Student: A tyrosine on one strand of this target meets both chains of the antibody Fv. The target is a PqqD family protein from Nocardioides.

Target: MSWETGVIQRQPGVVEAPFDEVLVVLNEDLDYLGLDEVGQRIWEILDEPRTLDAVVGTLLDEYDVERADCERDVTAFLDALAEHKLVARA

Starting Fv: VH: EVQLVQSGAEVKKPGESLRISCKGSGYIFTSSAIEWVRQMPGKGLEWMGDIIVYNSKTNYSPSFQGHVTISADKSISTAYLQWSSLKASDTAMYYCARGLHGIPGSFAYWGQGTLVTVSS VL: DIVMTQTPLSLPVTPGEPASISCKSSQSLTIAPGVGPFLTWYLQKPGQSPQLLIYWASYRASGVPDRFSGSGSGTDFTLKISRVEAEDVGVYYCQNSRRGLITFGQGTKLEIK

Co-folded model of the target and the binder:
Amino acid sequence: MSWETGVIQRQPGVVEAPFDEVLVVLNEDLDYLGLDEVGQRIWEILDEPRTLDAVVGTLLDEYDVERADCERDVTAFLDALAEHKLVARA
Amino acid sequence: EVQLVQSGAEVKKPGESLRISCKGSGYIFTSSAIEWVRQMPGKGLEWMGDIIVYNSKTNYSPSFQGHVTISADKSISTAYLQWSSLKASDTAMYYCARGLHGIPGSFAYWGQGTLVTVSS
Amino acid sequence: DIVMTQTPLSLPVTPGEPASISCKSSQSLTIAPGVGPFLTWYLQKPGQSPQLLIYWASYRASGVPDRFSGSGSGTDFTLKISRVEAEDVGVYYCQNSRRGLITFGQGTKLEIK
């Protein structure tokens, strides 16, 4: 899915379950992912609908990473969340 | 404490029907899925399928699709595994399991197992 | 289907020595940066139900001693026991823990020699 246009938002009905250092996010059908520290930060940024550029921009301010690498990793992360019906593009 | 208690051992003949049970307690039964795992004598573990209790949606391993039925009764916190016509190859230990915090995948809680023996 | 291949299948160990078990999957269990791998380890002691040891490749379940550790990514995963104790005897299983696609390795029998 292309994330460069539109707004990224959490699917309705997604809930969170903390496991020590990992956060599990799951939908009504118990489709789920476990999120590490960086994944949790991206999920926090999506507490409001955001563009891809806004998500990447926030991460570039907080992490020492090149924009191209950040965009690639964020895109792969969002693809995984969408495959598990946890986010969508509006 | 979370517990899964299974029905007792069964001795059956080929062609007979059977339903075994798994009763959950110590948690909100409808908040989770129940998983079923087969272990043939002297063999490893095989995932059979699961049920999301609150909406009764099932997912089956391709190896077991059409061979068993998974169901649940919310009113008595019980999941079931059922055969309409047993085969000798169904002789095995059957476990029910529940994922960590009820999330499918990593099975933190296991029933004691139900031994099913199918022989002439 | 995702095939899980364990090596070795039999692992005799002297108490106090380390042990290492390999698990390889036919497809990657690491699906994206920021997401934990779908790899779980269990121990089935003789005559008992399986018990959870490690989830998401490297997180110990509650009550599991710190001599157990898991590592790996992609298709290659390892369970290590830093010093084997007599109570560690049993069959170790790795598991692809993706919902709806769950498969187990064939098991590694750890025994005291």
């Amino acid at each position: 899915m292309s994330w460069e246009t539109g707004v990224i938002q959490r699917q309705p009905g997604v809930v969170e379950a903390p496991f020590d250092e990992v956060l599990v996010v799951l939908n009504e059908d118990l489709d789920y992912l476990g999120l590490d520290e960086v994944g949790q930060r991206i999920w926090e940024i999506l507490d409001e609908p955001r563009t891809l550029d806004a998500v990447v921009g926030t991460l570039l301010d907080e992490y020492d990473v090149e924009r191209a690498d950040c965009e690639r990793d964020v895109t792969a992360f969002l693809d995984a969340l969408a495959e598990h019906k946890l986010v969508a593009r509006a | 404490e979370v517990q899964l208690v299974q029905s007792g051992a069964e001795v059956k003949k080929p062609g007979e029907s059977l339903r075994i049970s798994c009763k959950g307690s110590g948690y909100i039964f409808t908040s989770s899925a129940i998983e079923w795992v087969r272990q043939m004598p002297g063999k490893g573990l095989e995932w059979m399928g699961d049920i999301i209790v609150y909406n009764s949606k099932t997912n089956y391993s391709p190896s077991f699709q059409g061979h068993v039925t998974i169901s649940a009764d919310k009113s008595i916190s019980t999941a079931y595994l059922q055969w309409s016509s047993l085969k000798a190859s169904d002789t095995a230990m059957y476990y029910c399991a529940r994922g960590l915090h009820g999330i499918p995948g990593s099975f933190a809680y296991w029933g004691q197992g139900t031994l099913v023996t199918v022989s002439s | 289907d995702i095939v899980m291949t364990q090596t070795p299948l039999s692992l005799p160990v002297t108490p106090g020595e380390p042990a290492s078990i390999s698990c390889k999957s036919s497809q990657s269990l690491t699906i994206a940066p920021g997401v934990g791998p779908f790899l779980t380890w269990y121990l089935q002691k003789p005559g008992q139900s399986p018990q959870l040891l490690i989830y998401w490749a490297s997180y110990r379940a509650s009550g599991v001693p710190d001599r157990f550790s898991g590592s790996g990514s992609g298709t290659d995963f390892t369970l290590k026991i830093s010093r084997v104790e007599a109570e560690d005897v049993g069959v170790y299983y790795c598991q692809n823990s993706r919902r709806g696609l769950i498969t187990f390795g064939q098991g590694t029998k750890l025994e005291i020699k």

How should I read the trials?

Tutor: Structures and binding effects alike are a prediction model's educated guesses, not measurements. Numbering runs sequentially along each chain, making that tyrosine the target's Y32. Each replacement is made on the best design so far.

Student: What does light-chain A32R do in CDR-L1?

Tutor: It is expected to reduce affinity greatly. Alanine just brushes the target's helical A76, F77 and A80, so arginine probably lacks room, though no reliable complex emerges to show this.

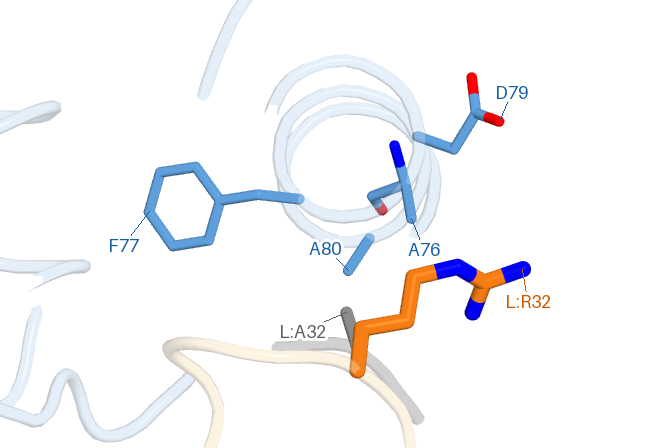
Light-chain A32R, old side chain gray and new orange, with target A76, F77 and A80 in blue. Here and below, any dashes link polar atoms that lie close in one sampled model; the text follows the consensus of the predictions, so the two can differ.

Student: And light-chain V35P, in the same loop?

Tutor: A large affinity loss is predicted. Valine rests against the target's L33 and F77, while the proline variant cannot be placed with confidence. Proline may distort the loop.

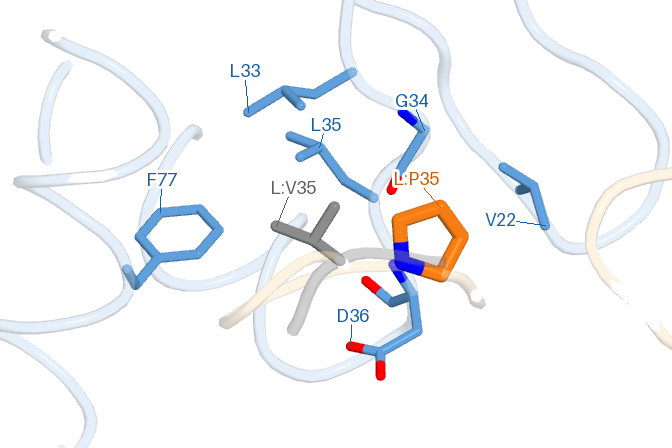
Light-chain V35P, overlaid on the earlier pose, near target L33 and F77.

Student: What about light-chain R98Q in CDR-L3?

Tutor: This is expected to enhance affinity and is kept. Arginine forms a salt bridge with the target's E83, whereas glutamine has no lasting partner, so the contacts don't explain the gain.

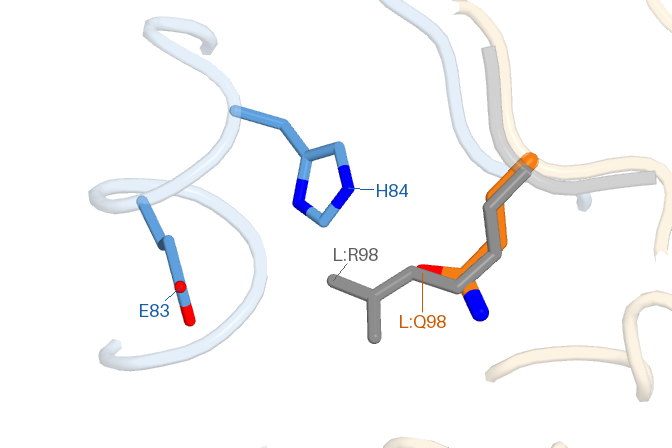
Light-chain R98Q beside target E83 and H84.

Student: How does heavy-chain I52L fare in CDR-H2?

Tutor: It is expected to reduce affinity, so isoleucine stays. Both isomers lie against the target's D29 and L30. Branching may matter, but the contacts reveal no cause.

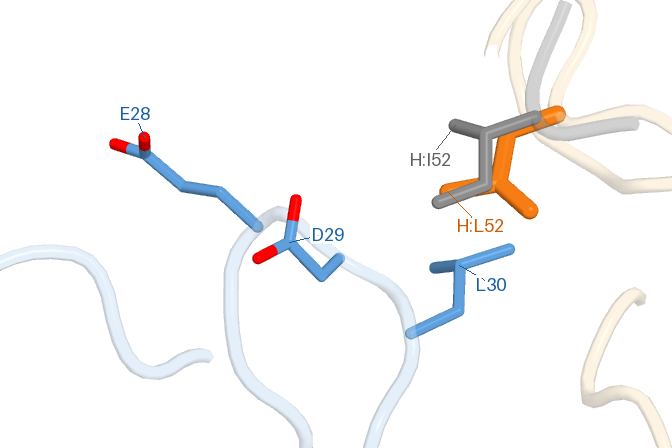
Heavy-chain I52L with target D29 and L30.

Student: And light-chain Y55N, in the framework?

Tutor: Enhanced affinity is expected, and it carries forward. Tyrosine by now only grazes the target's F19, and asparagine holds no contact. Heavy-chain H101 gains the target's A17 while heavy-chain I103 loses the target's L26, so the benefit may come from CDR-H3 resettling.

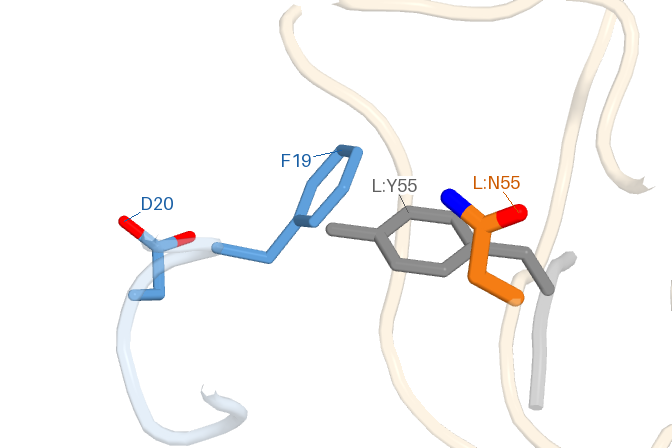
Light-chain Y55N near target F19 and D20.

Student: What happens with light-chain V35N?

Tutor: Predicted affinity drops sharply. Asparagine keeps the target's F77 and hydrogen-bonds to its G34 backbone, but loses its L33. Light-chain A32 settles against the target's A76, and heavy-chain H101 leaves the target's A17. A polar amide seems to suit this hydrophobic patch poorly.

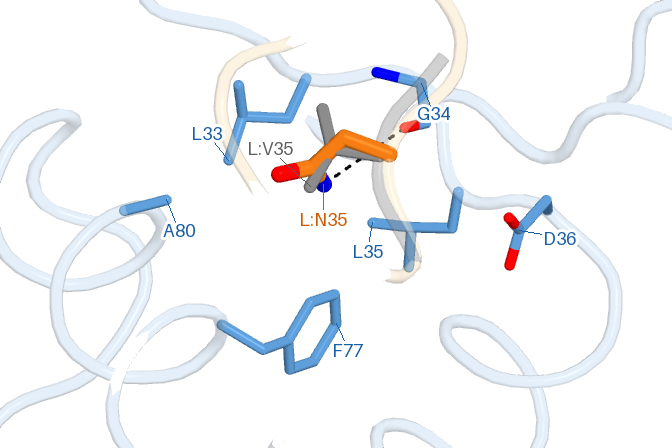
Light-chain V35N among target L33, G34 and F77.

Student: And its neighbour, light-chain G36L?

Tutor: It is expected to enhance affinity greatly and joins the best design so far. Glycine's backbone hydrogen bond to the target's G34 survives, and leucine adds packing against the target's V22, G34, L35 and D36. Covering that largely nonpolar strand surface probably outweighs heavy-chain H101 losing the target's A17.

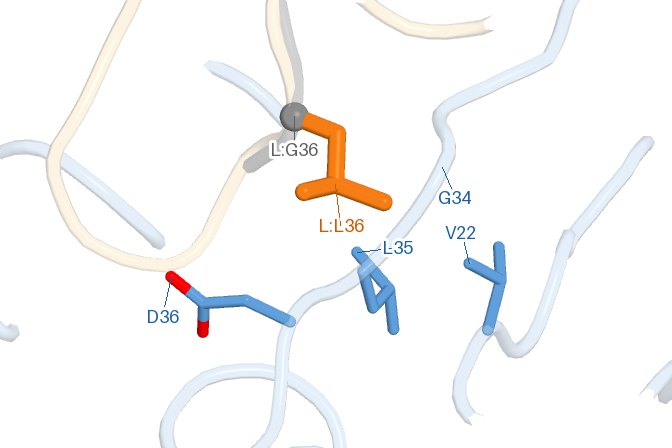
Light-chain G36L with target V22, G34, L35 and D36.

Student: What of light-chain G34V, also in CDR-L1?

Tutor: Expected affinity is about unchanged, so glycine stays. Valine retains the backbone hydrogen bond to the target's D36 and nestles against its D36, V38, G39 and F77. Light-chain P33 gains the target's A76, but light-chain I31 loses its hold on the target's A80, perhaps offsetting the additions.

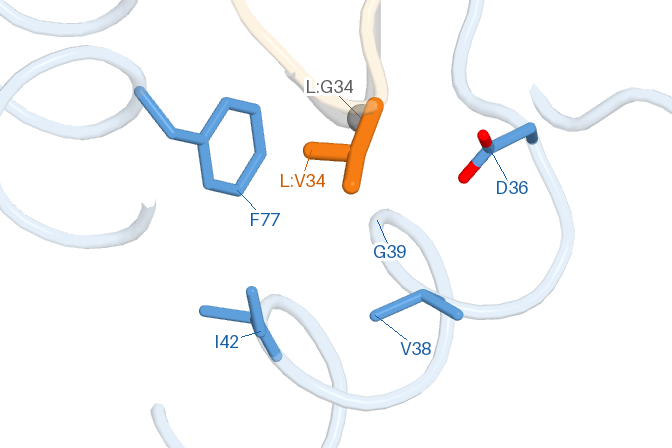
Light-chain G34V near target D36, V38, G39 and F77.

Student: And heavy-chain S32V in CDR-H1?

Tutor: No real change is predicted, and it is set aside. Either side chain only skims the target's L30.

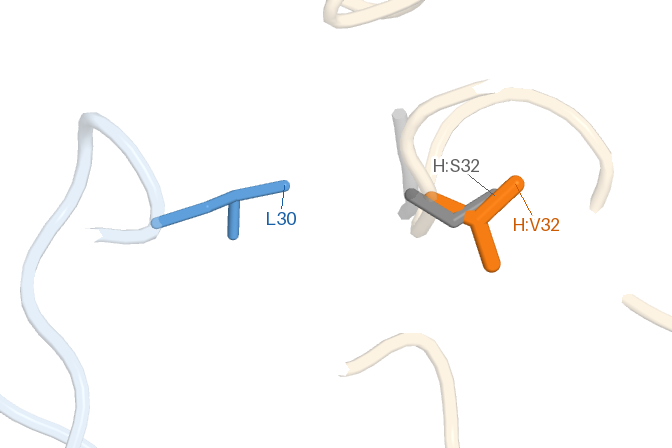
Heavy-chain S32V beside target L30.

Student: What does light-chain I31E do in CDR-L1?

Tutor: Modelled affinity stays level, so isoleucine remains. Its contact with the target's A80 gives way to packing and a hydrogen bond with the target's H84. Light-chain A32 and F38 also gain the target's A76 and H84, respectively. Repulsion from the target's nearby E83 may cancel these gains.

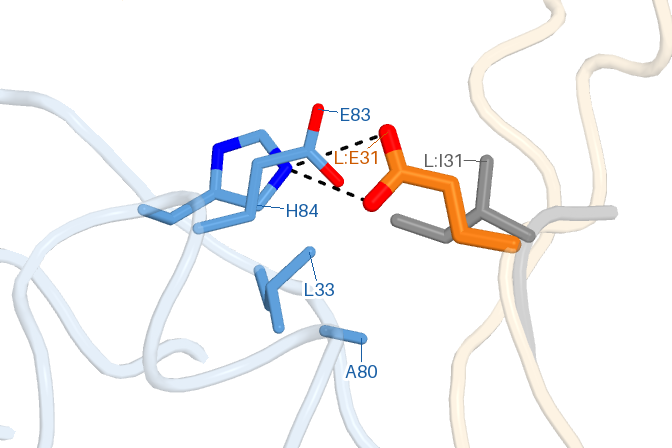
Light-chain I31E with target A80, E83 and H84.

Student: How about light-chain G34A?

Tutor: It is expected to leave affinity much the same and is not kept. Alanine preserves the backbone bond to the target's D36 and reaches its V38 and F77. As with valine, the loop gains the target's A76 and loses its A80, suggesting an even trade.

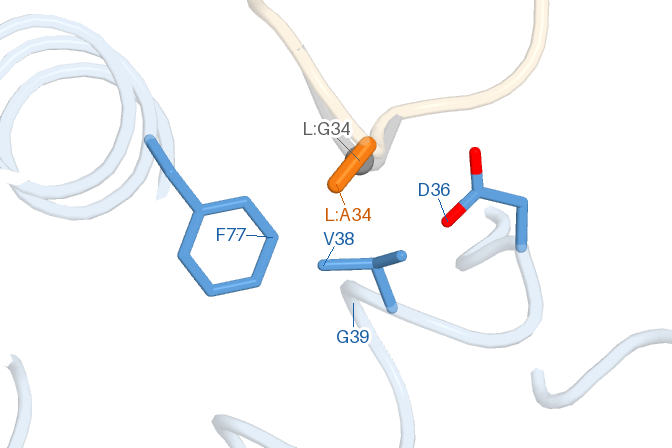
Light-chain G34A near target D36, V38 and F77.

Student: And light-chain Y59S in CDR-L2?

Tutor: The prediction hardly moves, and tyrosine stays. Its ring leans on the target's V22, while serine merely grazes the target's E21 and V22. Light-chain R99 also loses a hydrogen bond to the target's D29 backbone. Neither interaction appears essential.

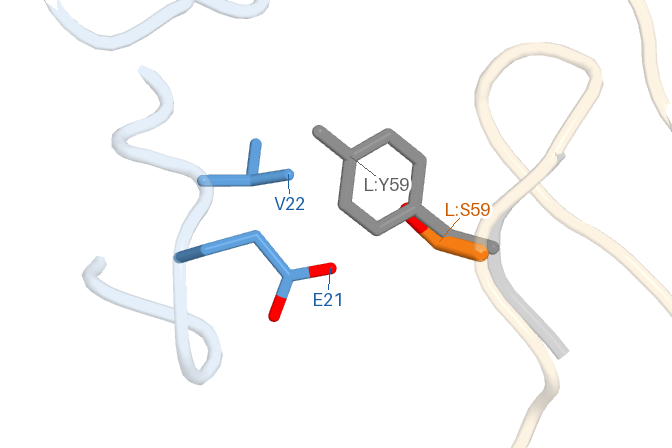
Light-chain Y59S beside target E21 and V22.

Student: What comes of heavy-chain Y54K in CDR-H2?

Tutor: Similar affinity is expected, so it is dropped. Tyrosine, initially hydrogen-bonded to the target's E28 backbone, now scarcely reaches that residue. Lysine finds no stable partner, although heavy-chain N55 gains a hydrogen bond to the target's D29.

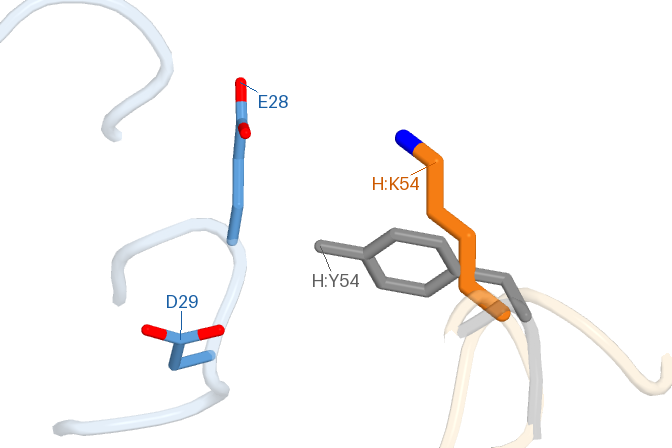
Heavy-chain Y54K near target E28 and D29.

Student: And heavy-chain Y54F?

Tutor: That is predicted to be neutral and is not adopted. Removing the hydroxyl loses only the faint touch on the target's E28.

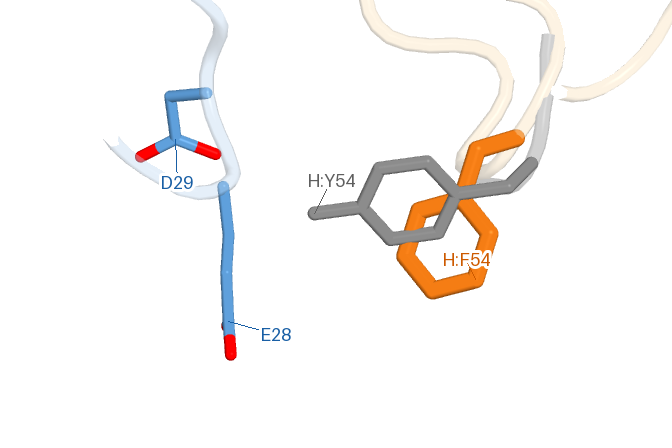
Heavy-chain Y54F with target E28 and D29.

Student: What about heavy-chain I103V in CDR-H3?

Tutor: Affinity is expected to hold steady, and isoleucine remains. Both sit against the target's F19, V24 and Y32, so the extra carbon seems dispensable.

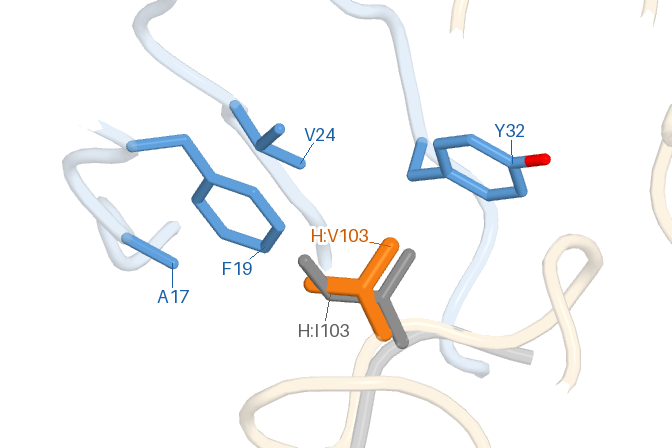
Heavy-chain I103V among target F19, V24 and Y32.

Student: And heavy-chain Y54L?

Tutor: Little difference in affinity is predicted, so tyrosine stays. Leucine gives up the glancing contact with the target's E28. Like lysine and phenylalanine, it suggests that this position now contributes little.

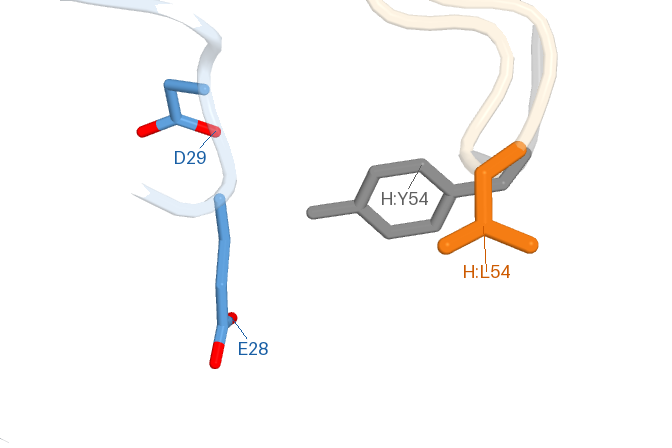
Heavy-chain Y54L beside target E28 and D29.

Student: Which design is best overall?

Tutor: Light-chain G36L/Y55N/R98Q, with the heavy chain unchanged. Its interface is confidently modelled, and it is expected to bind far better than the start.

Final Fv: VH: EVQLVQSGAEVKKPGESLRISCKGSGYIFTSSAIEWVRQMPGKGLEWMGDIIVYNSKTNYSPSFQGHVTISADKSISTAYLQWSSLKASDTAMYYCARGLHGIPGSFAYWGQGTLVTVSS VL: DIVMTQTPLSLPVTPGEPASISCKSSQSLTIAPGVLPFLTWYLQKPGQSPQLLINWASYRASGVPDRFSGSGSGTDFTLKISRVEAEDVGVYYCQNSQRGLITFGQGTKLEIK

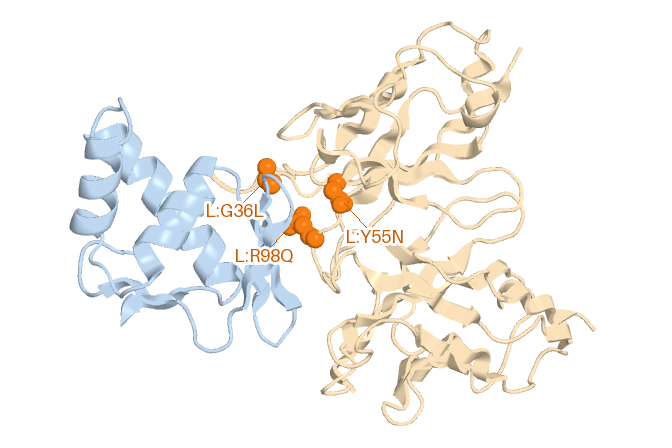
The whole complex, target pale blue and binder pale orange, with light-chain G36L/Y55N/R98Q as orange spheres.

Student: So what does this target want from a binder?

Tutor: The predictions favor a CDR-L1 that bonds backbone to backbone with the target's G34 and D36 and covers the adjoining nonpolar surface. That means leucine at light-chain 36, valine at light-chain 35 against the target's L33 and F77, and probably a small residue at light-chain 32.

Hydrophobic heavy-chain L100, I103 and P104, with aromatic light-chain F38 and W56, cover the face around the target's F19 and Y32, though of these only position 103 is varied. Smaller, neutral amides are favored at light-chain 55 and 98, despite making no lasting contact, while extra contacts from light-chain 31 or 34 bring no predicted benefit. The predictions argue against arginine at light-chain 32, proline or asparagine at light-chain 35, and leucine at heavy-chain 52.